Mutating a nanobody against the endoribonuclease YbeY

The starting design is a 119-residue nanobody that sits against YbeY from Acetoanaerobium, using all three CDR loops and part of its framework. Nothing here is measured: the structures and the binding outcomes are both computed predictions.

Target: MLQLLFENDSNYIPANDLLKMLESVMLKSLELEGVAKEVEISLTFTTDELIKEINSKHRNIDKATDVLSFPMYEKQELSDINTSISNFPVALGDIVVSVERTFSQAEEYGHSFEREMAFLVCHSMFHLLGYDHMTKQEEGLMMEKQNKVLEALGINR

Starting nanobody: QGQLVESGGGLVQPGGSLRLSCADAGSTAGISSMAWYRQAPGKERELVARISVLGRTSYADFVKGRFTISRDNAKSTLYLQMNSLKPEDTAMYYCARYDNIGGRVERYWGQGTRVTVSA

Co-folded model of the target and the binder:
């Protein structure tokens, strides 16, 4: 179960079908990872300029990036979350995506914008779920899970 | 760790107001996600409101527009304005800060401030 908080700081106006697809990506990711609690996720569409500013403040990297994730839990904490008797949504964190970068990457890779956005959001979901890609083994596991979600939703072309 | 200090709790009658403060002396101001949680006796700690790195706010459903989270970055202080208080709002209120350092989440809690709503 998902409470999605969507904000749009960009000039792009997403179609409802895109937002519904992104919700499906998030819900499938939660299902794959066995998260039974209701969760809250913030998703922000932004610009290269604004995401560069955020990246500079948080990582001391003065350049734009395609997506930033701000998890509120480590993986160990998430393993205990289903045993809680609380009725309130679990705030997993924030996803911030540059629409401009998504468009340019979609062109570079030969994907539709919608498919590139789905990949970026899916990637960010697994960061919120406590995955990382610091090693090749971690990267492979994370990518395997991302592919399972996207394949289950028919998002492969 | 405990560089978050809550204040502003107290005893108030139903329908009253309180403003909670959380002084955050140990962080770089304005770059962390922060939240207010509460814990009533015999219950688990629950999210009340949060403010994201970008300043987006969100609220638990039970808030129903009665509470407002805000942040003063110049003072490194998080606030919770609580209006139209009800007896069911009686709880310890905790401030939390979430730092993402080197790809890791570090969560810090304050000691809590008590809010009691009774006639």
């Amino acid at each position: 179960m998902l409470q999605l908080l969507f904000e749009n700081d960009s000039n792009y106006i997403p179609a409802n079908d895109l937002l519904k697809m992104l919700e499906s990506v998030m819900l499938k990711s939660l299902e794959l990872e066995g998260v039974a609690k209701e969760v809250e996720i913030s998703l922000t569409f932004t610009t290269d300029e604004l995401i560069k500013e955020i990246n500079s403040k948080h990582r001391n990297i003065d350049k734009a990036t395609d997506v930033l994730s701000f998890p509120m839990y480590e993986k160990q904490e998430l393993s205990d979350i289903n045993t809680s008797i609380s009725n309130f949504p679990v705030a997993l964190g924030d996803i911030v995506v540059s629409v401009e970068r998504t468009f340019s990457q979609a062109e570079e890779y030969g994907h539709s914008f919608e498919r590139e956005m789905a990949f970026l959001v899916c990637h960010s979901m697994f960061h919120l779920l406590g995955y990382d890609h610091m090693t090749k083994q971690e990267e492979g596991l994370m990518m395997e899970k991302q592919n399972k979600v996207l394949e289950a939703l028919g998002i492969n072309r | 760790q405990g560089q978050l200090v809550e204040s502003g709790g107290g005893l108030v009658q139903p329908g009253g107001s309180l403003r909670l403060s959380c002084a955050d002396a140990g962080s770089t101001a304005g770059i962390s996600s922060m939240a207010w949680y509460r814990q009533a006796p015999g219950k688990e700690r629950e999210l009340v409101a949060r403010i994201s790195v970008l300043g987006r706010t969100s609220y638990a459903d039970f808030v129903k527009g009665r509470f407002t989270i805000s942040r003063d970055n110049a003072k490194s202080t998080l606030y919770l304005q609580m209006n139209s208080l009800k007896p069911e709002d009686t709880a310890m209120y905790y401030c939390a800060r979430y730092d993402n350092i080197g790809g890791r989440v570090e969560r810090y809690w304050g000691q809590g401030t008590r809010v009691t709503v009774s006639a």

Numbering is sequential along each chain, with no antibody scheme. In CDR2, R50 forms salt bridges with target E40 and D94, while L54 rests against target T44, I54 and V96. CDR3 lies along target F70 to E74, and its R107 pairs with target E77. CDR1 reaches target H58, and the framework meets target S84 and F88. Every mutation is in the nanobody, and each mutant is compared with the parent, meaning the best design so far.

1. What does N100Y+G103D do to target engagement? N100 rests on target F70, and G103 only grazes target D132. Predicted engagement strengthens, and this mutant becomes the parent. Y100 lies against target H58, F70 and P71 and hydrogen-bonds to the P71 backbone. D103 forms a salt bridge with target R59 and a hydrogen bond with target H127. Either mutation could be responsible.

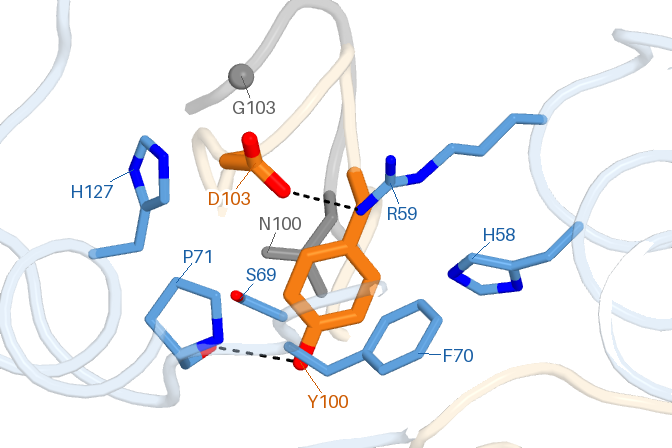
N100Y+G103D near target H58, R59, F70, P71 and H127, with old side chains gray, new ones orange and target residues blue. Dashes in these pictures mark polar contacts in a single prediction; the text follows the consensus of the predictions, so the two can differ.

2. Keep or cut R50W? In the parent, R50 touches target M72 and pairs with target D94. Cut, as predicted binding worsens. Tryptophan spreads across target M72, A91, G93 and D94, but a neutral ring probably cannot make up for the salt bridge.

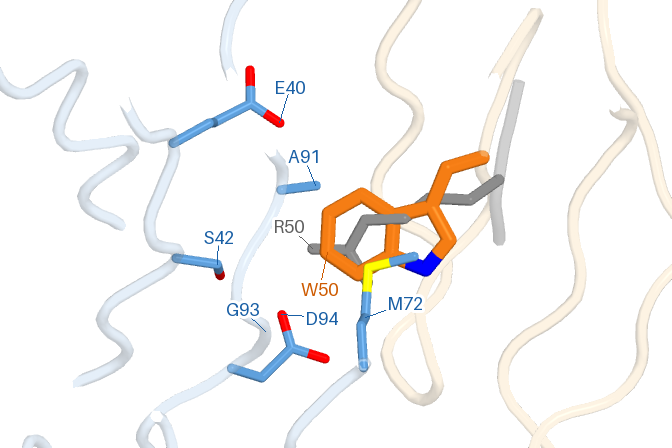
R50W beside target M72, A91, G93 and D94.

3. Is the target held less tightly after D103Q, which replaces the aspartate bonded to target R59 and H127? No, about equally tightly by prediction, and the parent stays. Q103 still leans on target H127 without the salt bridge or hydrogen bond, suggesting that neither is essential. New contacts elsewhere, including binder R56 with target E7, may compensate.

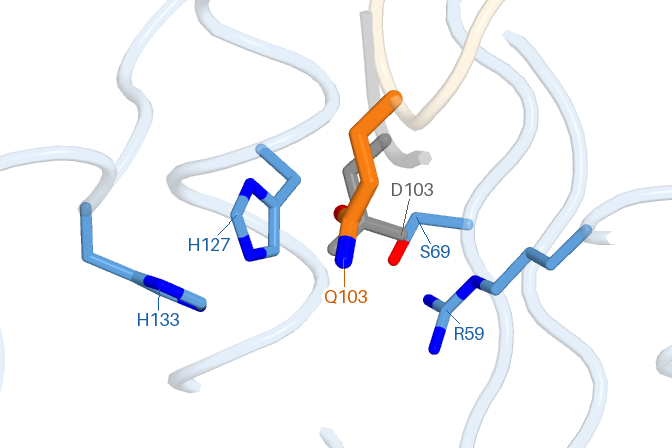
D103Q beside target R59, S69, H127 and H133.

4. Should Y100V keep, gain or lose binding? The tyrosine covers target H58, F70 and P71 and bonds to the P71 backbone. A large loss is expected, so Y100 stays. Valine still touches target F70 and P71, but the pose shifts and binder E44 lets go of target S84. This short side chain probably lacks both the reach and the hydrogen bond needed to anchor the loop.

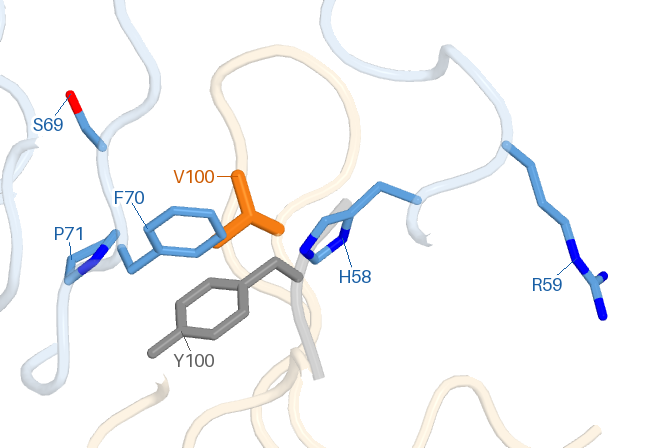
Y100V beside target H58, F70 and P71.

5. Does Y100F make the nanobody stickier? It keeps the ring that lies on target F70 and removes the hydroxyl. No, it is predicted to be less sticky and is dropped. F100 retains target F70 but loses target H58 and P71, including the backbone hydrogen bond. The hydroxyl seems to help hold the ring in place.

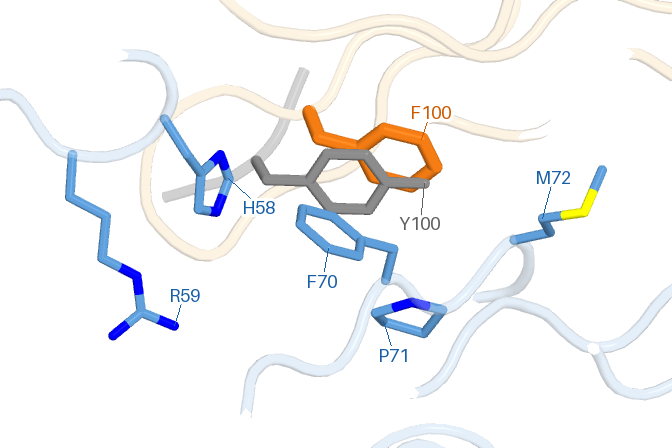
Y100F beside target H58, F70, P71 and M72.

6. How does Y100I+G102A affect engagement? Y100 bonds to the backbone of target P71, and the G102 backbone bonds to target R59. Modelled engagement is much weaker, and the parent stands. Isoleucine touches target H58, F70 and P71 without the hydrogen bond, while A102 loses target R59 and merely brushes target M134. Nonpolar contact alone again looks insufficient at 100, though the alanine may share the blame.

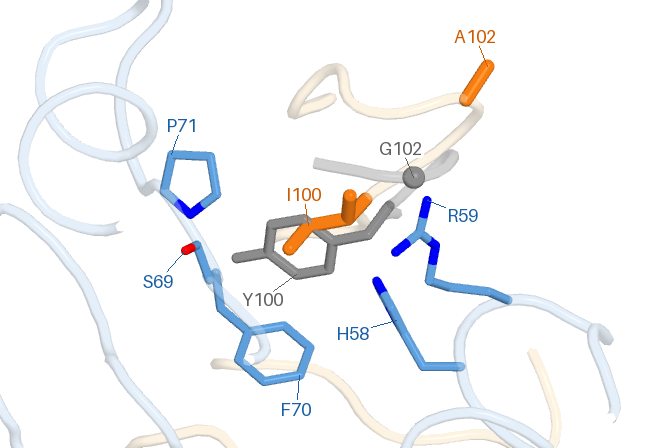
Y100I+G102A near target H58, R59, F70 and P71.

7. What is the call on L54A+R107E? L54 nestles among target T44, I54 and V96, and R107 pairs with target E77. Cut, because predicted binding falls sharply. The pose shifts, A54 finds no lasting contact, and E107 only skims target M72. Emptying a largely nonpolar patch and swapping a salt bridge for a like charge are both plausible costs.

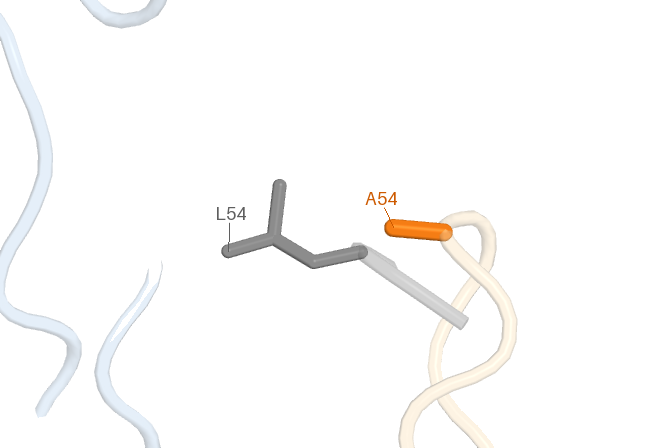
L54A, with the old binder overlaid on the new pose and no target residue near enough to draw.

8. Does the grip loosen with R50N+L54N? R50 pairs with target D94, and L54 covers the patch around target V96. Yes, the computed grip is looser, so neither mutation is kept. In a shifted pose, N50 hydrogen-bonds to target Y73, and N54 to target S42 and D94. These polar contacts apparently do not repay the lost charge pair and nonpolar packing.

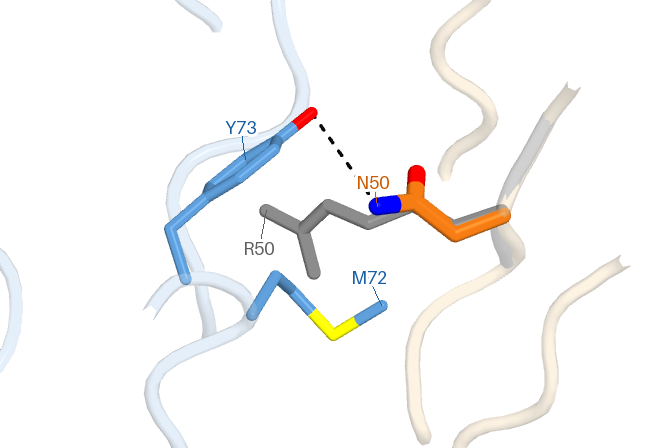
R50N beside target M72 and Y73, with the old binder overlaid on the new pose.

9. Will L54F+G102D gain binding, lose it or hold level? L54 meets target T44, I54 and V96, and the G102 backbone bonds to target R59. It is predicted to lose binding and is set aside. F54 trades target T44 for F70 and D94, while D102 loses the hydrogen bond and hardly reaches target H58 or R59. The ring still finds partners, so replacing glycine may be the cost, but the effects are not separated.

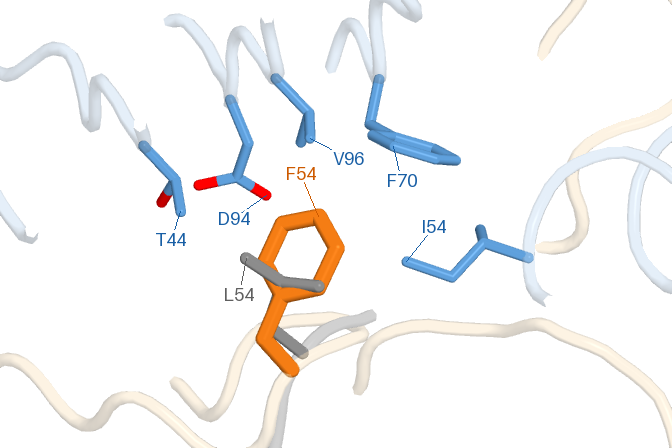
L54F among target T44, I54, F70, D94 and V96.

10. Is V105Y+R107H any stickier? V105 sits on target P71, and R107 pairs with target E77. No, it is predicted to be far less sticky, and the parent remains. The modelled placement is too uncertain for contacts to explain why. Crowding at 105 and a mostly neutral side chain at 107 are only guesses.

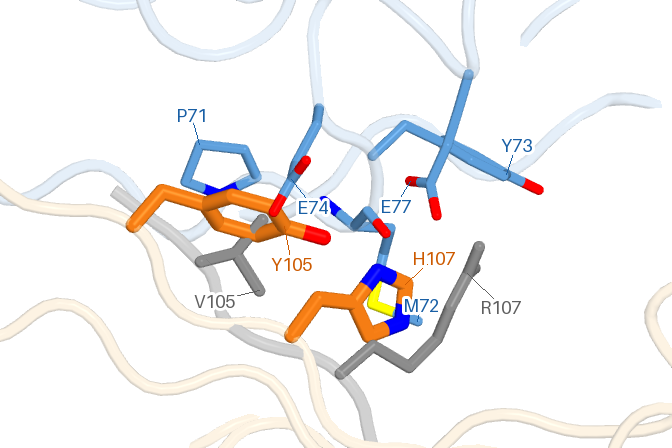
V105Y+R107H with target P71, M72, Y73, E74 and E77.

11. What follows for engagement from S33Q+Y98F? S33 has no consistent partner, and Y98 rests on target M72. Predicted engagement is stronger, making this the new parent. F98 keeps that contact, Q33 lightly brushes target M72 and D94, and binder V105 and R107 now meet target Y73. CDR3 may settle more snugly, but the contacts do not single out either mutation.

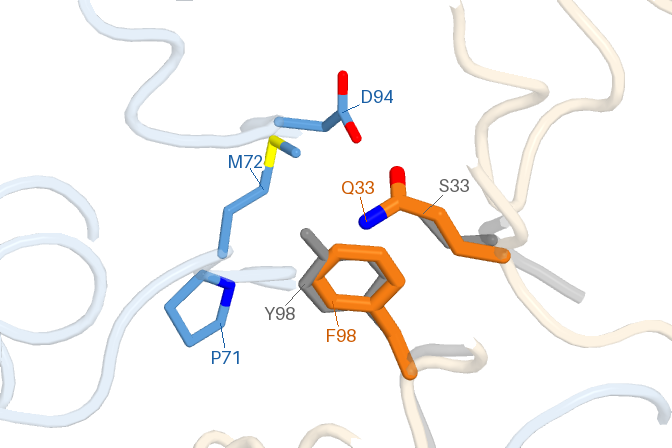
S33Q+Y98F near target P71, M72 and D94.

12. Keep, cut or indifferent on R56I+D103N? R56 contacts target E7, D9 and T44, while D103 engages target R59, S69 and H127. Indifferent: predicted binding is flat, and the parent is unchanged. I56 retains only target E7, and N103 hydrogen-bonds to target R59 and H127. The old salt bridges appear dispensable, though a new one between binder R50 and target E40 may offset them.

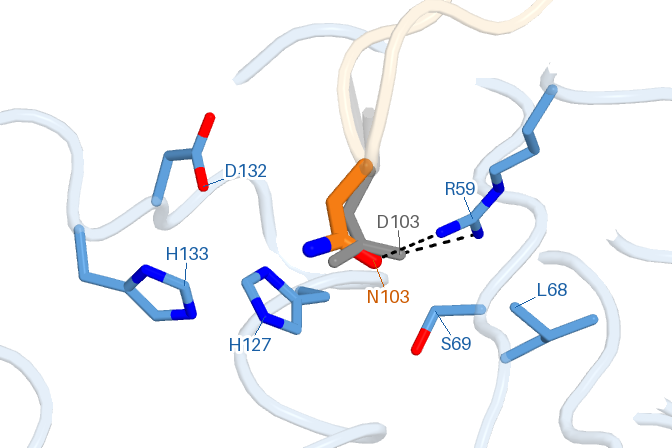
D103N beside target R59, S69 and H127.

13. Is the target bound less tightly after R107K? The arginine lies against target Y73 and pairs with target E77. No, the prediction is about equally tight, and R107 stays. Lysine preserves the salt bridge and hydrogen-bonds to the backbone of target M72, suggesting that positive charge matters more here than exact shape.

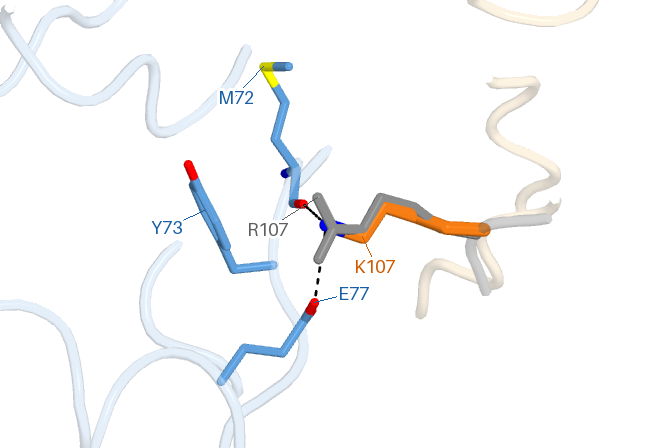
R107K beside target M72, Y73 and E77.

14. Would R56K+R107N keep, gain or lose binding? These arginines form salt bridges with target D9 and E77, respectively. A loss is expected, so both arginines remain. K56 pairs with target E7 instead, N107 offers target E77 only a hydrogen bond, and binder I31 loses its bond to target H58. Since 56 tolerates isoleucine in mutant 12, the missing charge at 107 is the likelier cause.

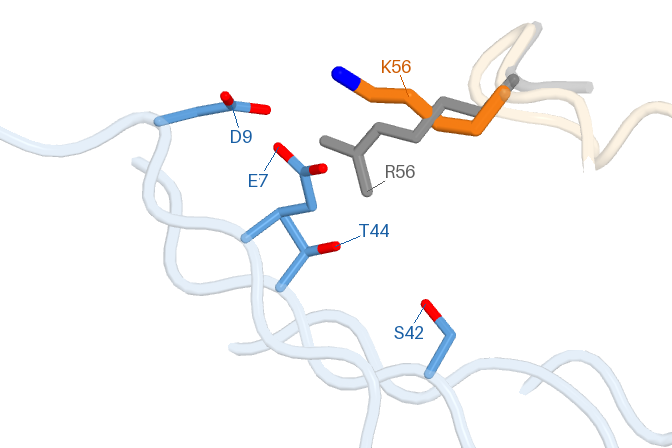
R56K near target E7, D9, S42 and T44.

15. Does I31A+Y100W add stickiness? The I31 backbone bonds to target H58, and Y100 covers target F70 and P71. No, predicted stickiness is about the same, and the parent carries on. A31 keeps its backbone bond, while W100 reproduces tyrosine's packing and its hydrogen bond to the target P71 backbone. The indole NH presumably stands in for the hydroxyl, which phenylalanine, valine and isoleucine cannot offer.

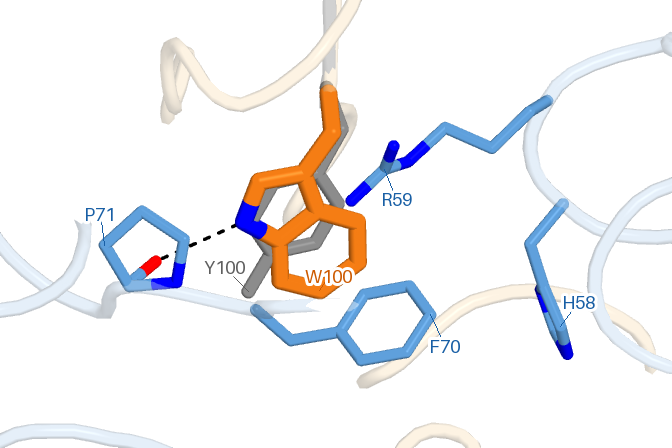
Y100W beside target H58, R59, F70 and P71.

16. How does engagement respond to D103P+R104F? D103 bonds to target R59, S69 and H127, and R104 pairs with target D132. Computed engagement weakens, and the mutant is dropped. P103 merely rests on target H127, and F104 on target D132 and M134. Stripping polar bonds from both positions probably hurts, and proline may also constrain the loop.

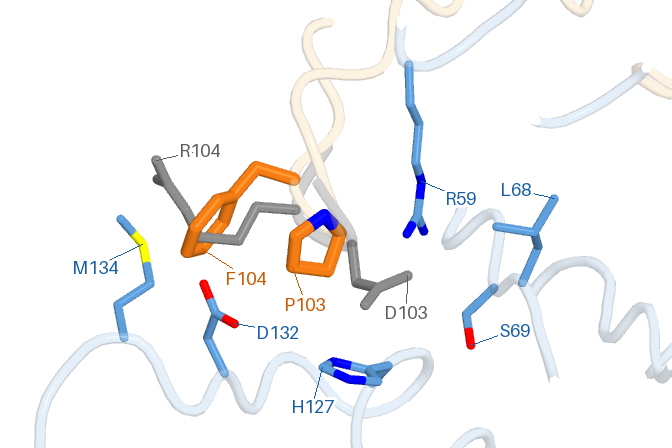
D103P+R104F near target R59, S69, H127, D132 and M134.

17. Is S52N one to keep or cut? The serine scarcely reaches target D94. Keep: predicted binding improves, and this becomes the parent. N52 presses against target D94 and hydrogen-bonds to it, probably because the longer side chain closes the gap. In the framework, L47 gains a backbone bond to target N87 as E44 loses its bond to target S84.

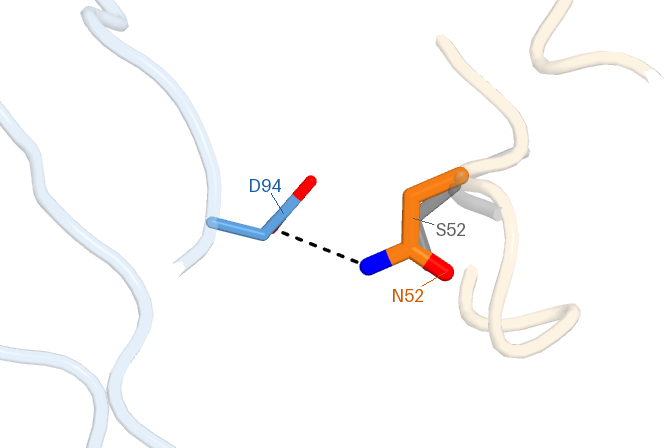
S52N beside target D94.

18. Does I31D+E106T slacken the hold on the target? I31 touches target K57 and bonds through its backbone to target H58, while E106 just skims target E74. No, the predicted hold is about equal, so the parent stays. D31 gains a salt bridge with target K57 but loses the backbone bond, possibly an even trade. T106 remains at the fringe.

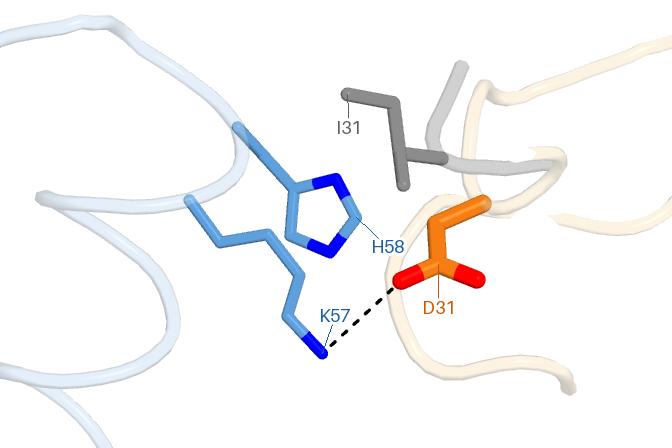
I31D beside target K57 and H58.

The best design overall is mutant 17, which carries S33Q+S52N+Y98F+N100Y+G103D. It is predicted to bind far better than the starting nanobody, and its interface is modelled with confidence.

Final nanobody: QGQLVESGGGLVQPGGSLRLSCADAGSTAGISQMAWYRQAPGKERELVARINVLGRTSYADFVKGRFTISRDNAKSTLYLQMNSLKPEDTAMYYCARFDYIGDRVERYWGQGTRVTVSA

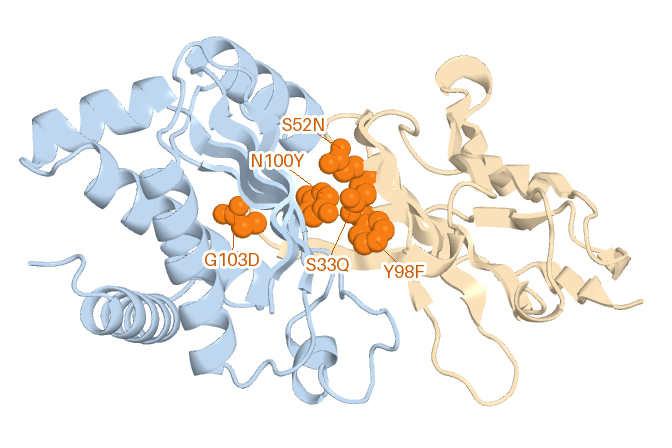
The final complex, with the target pale blue, the binder pale orange and side chains that differ from the start as orange spheres.

So what does YbeY want from a binder? In CDR3, the predictions favor an aromatic hydrogen-bond donor at 100, tyrosine or apparently tryptophan, that covers target F70 and P71 and bonds to the P71 backbone. They also favor arginine or lysine at 107, facing target E77. Position 103 accepts aspartate, asparagine or glutamine against target H127. F98 on target M72 is favored together with Q33 in CDR1.

In CDR2, the predictions favor arginine at 50 and asparagine at 52, both engaging target D94, and leucine at 54 against target T44, I54 and V96. Binder positions 31, 56 and 106 look more forgiving.

The clearest things to avoid are tryptophan at 50 and side chains at 100 that cannot donate a hydrogen bond. Predicted binding also falls in mutants that remove the positive charge at 107 or replace binder L54, G102, R104 or V105, although each of those warnings comes from paired mutations.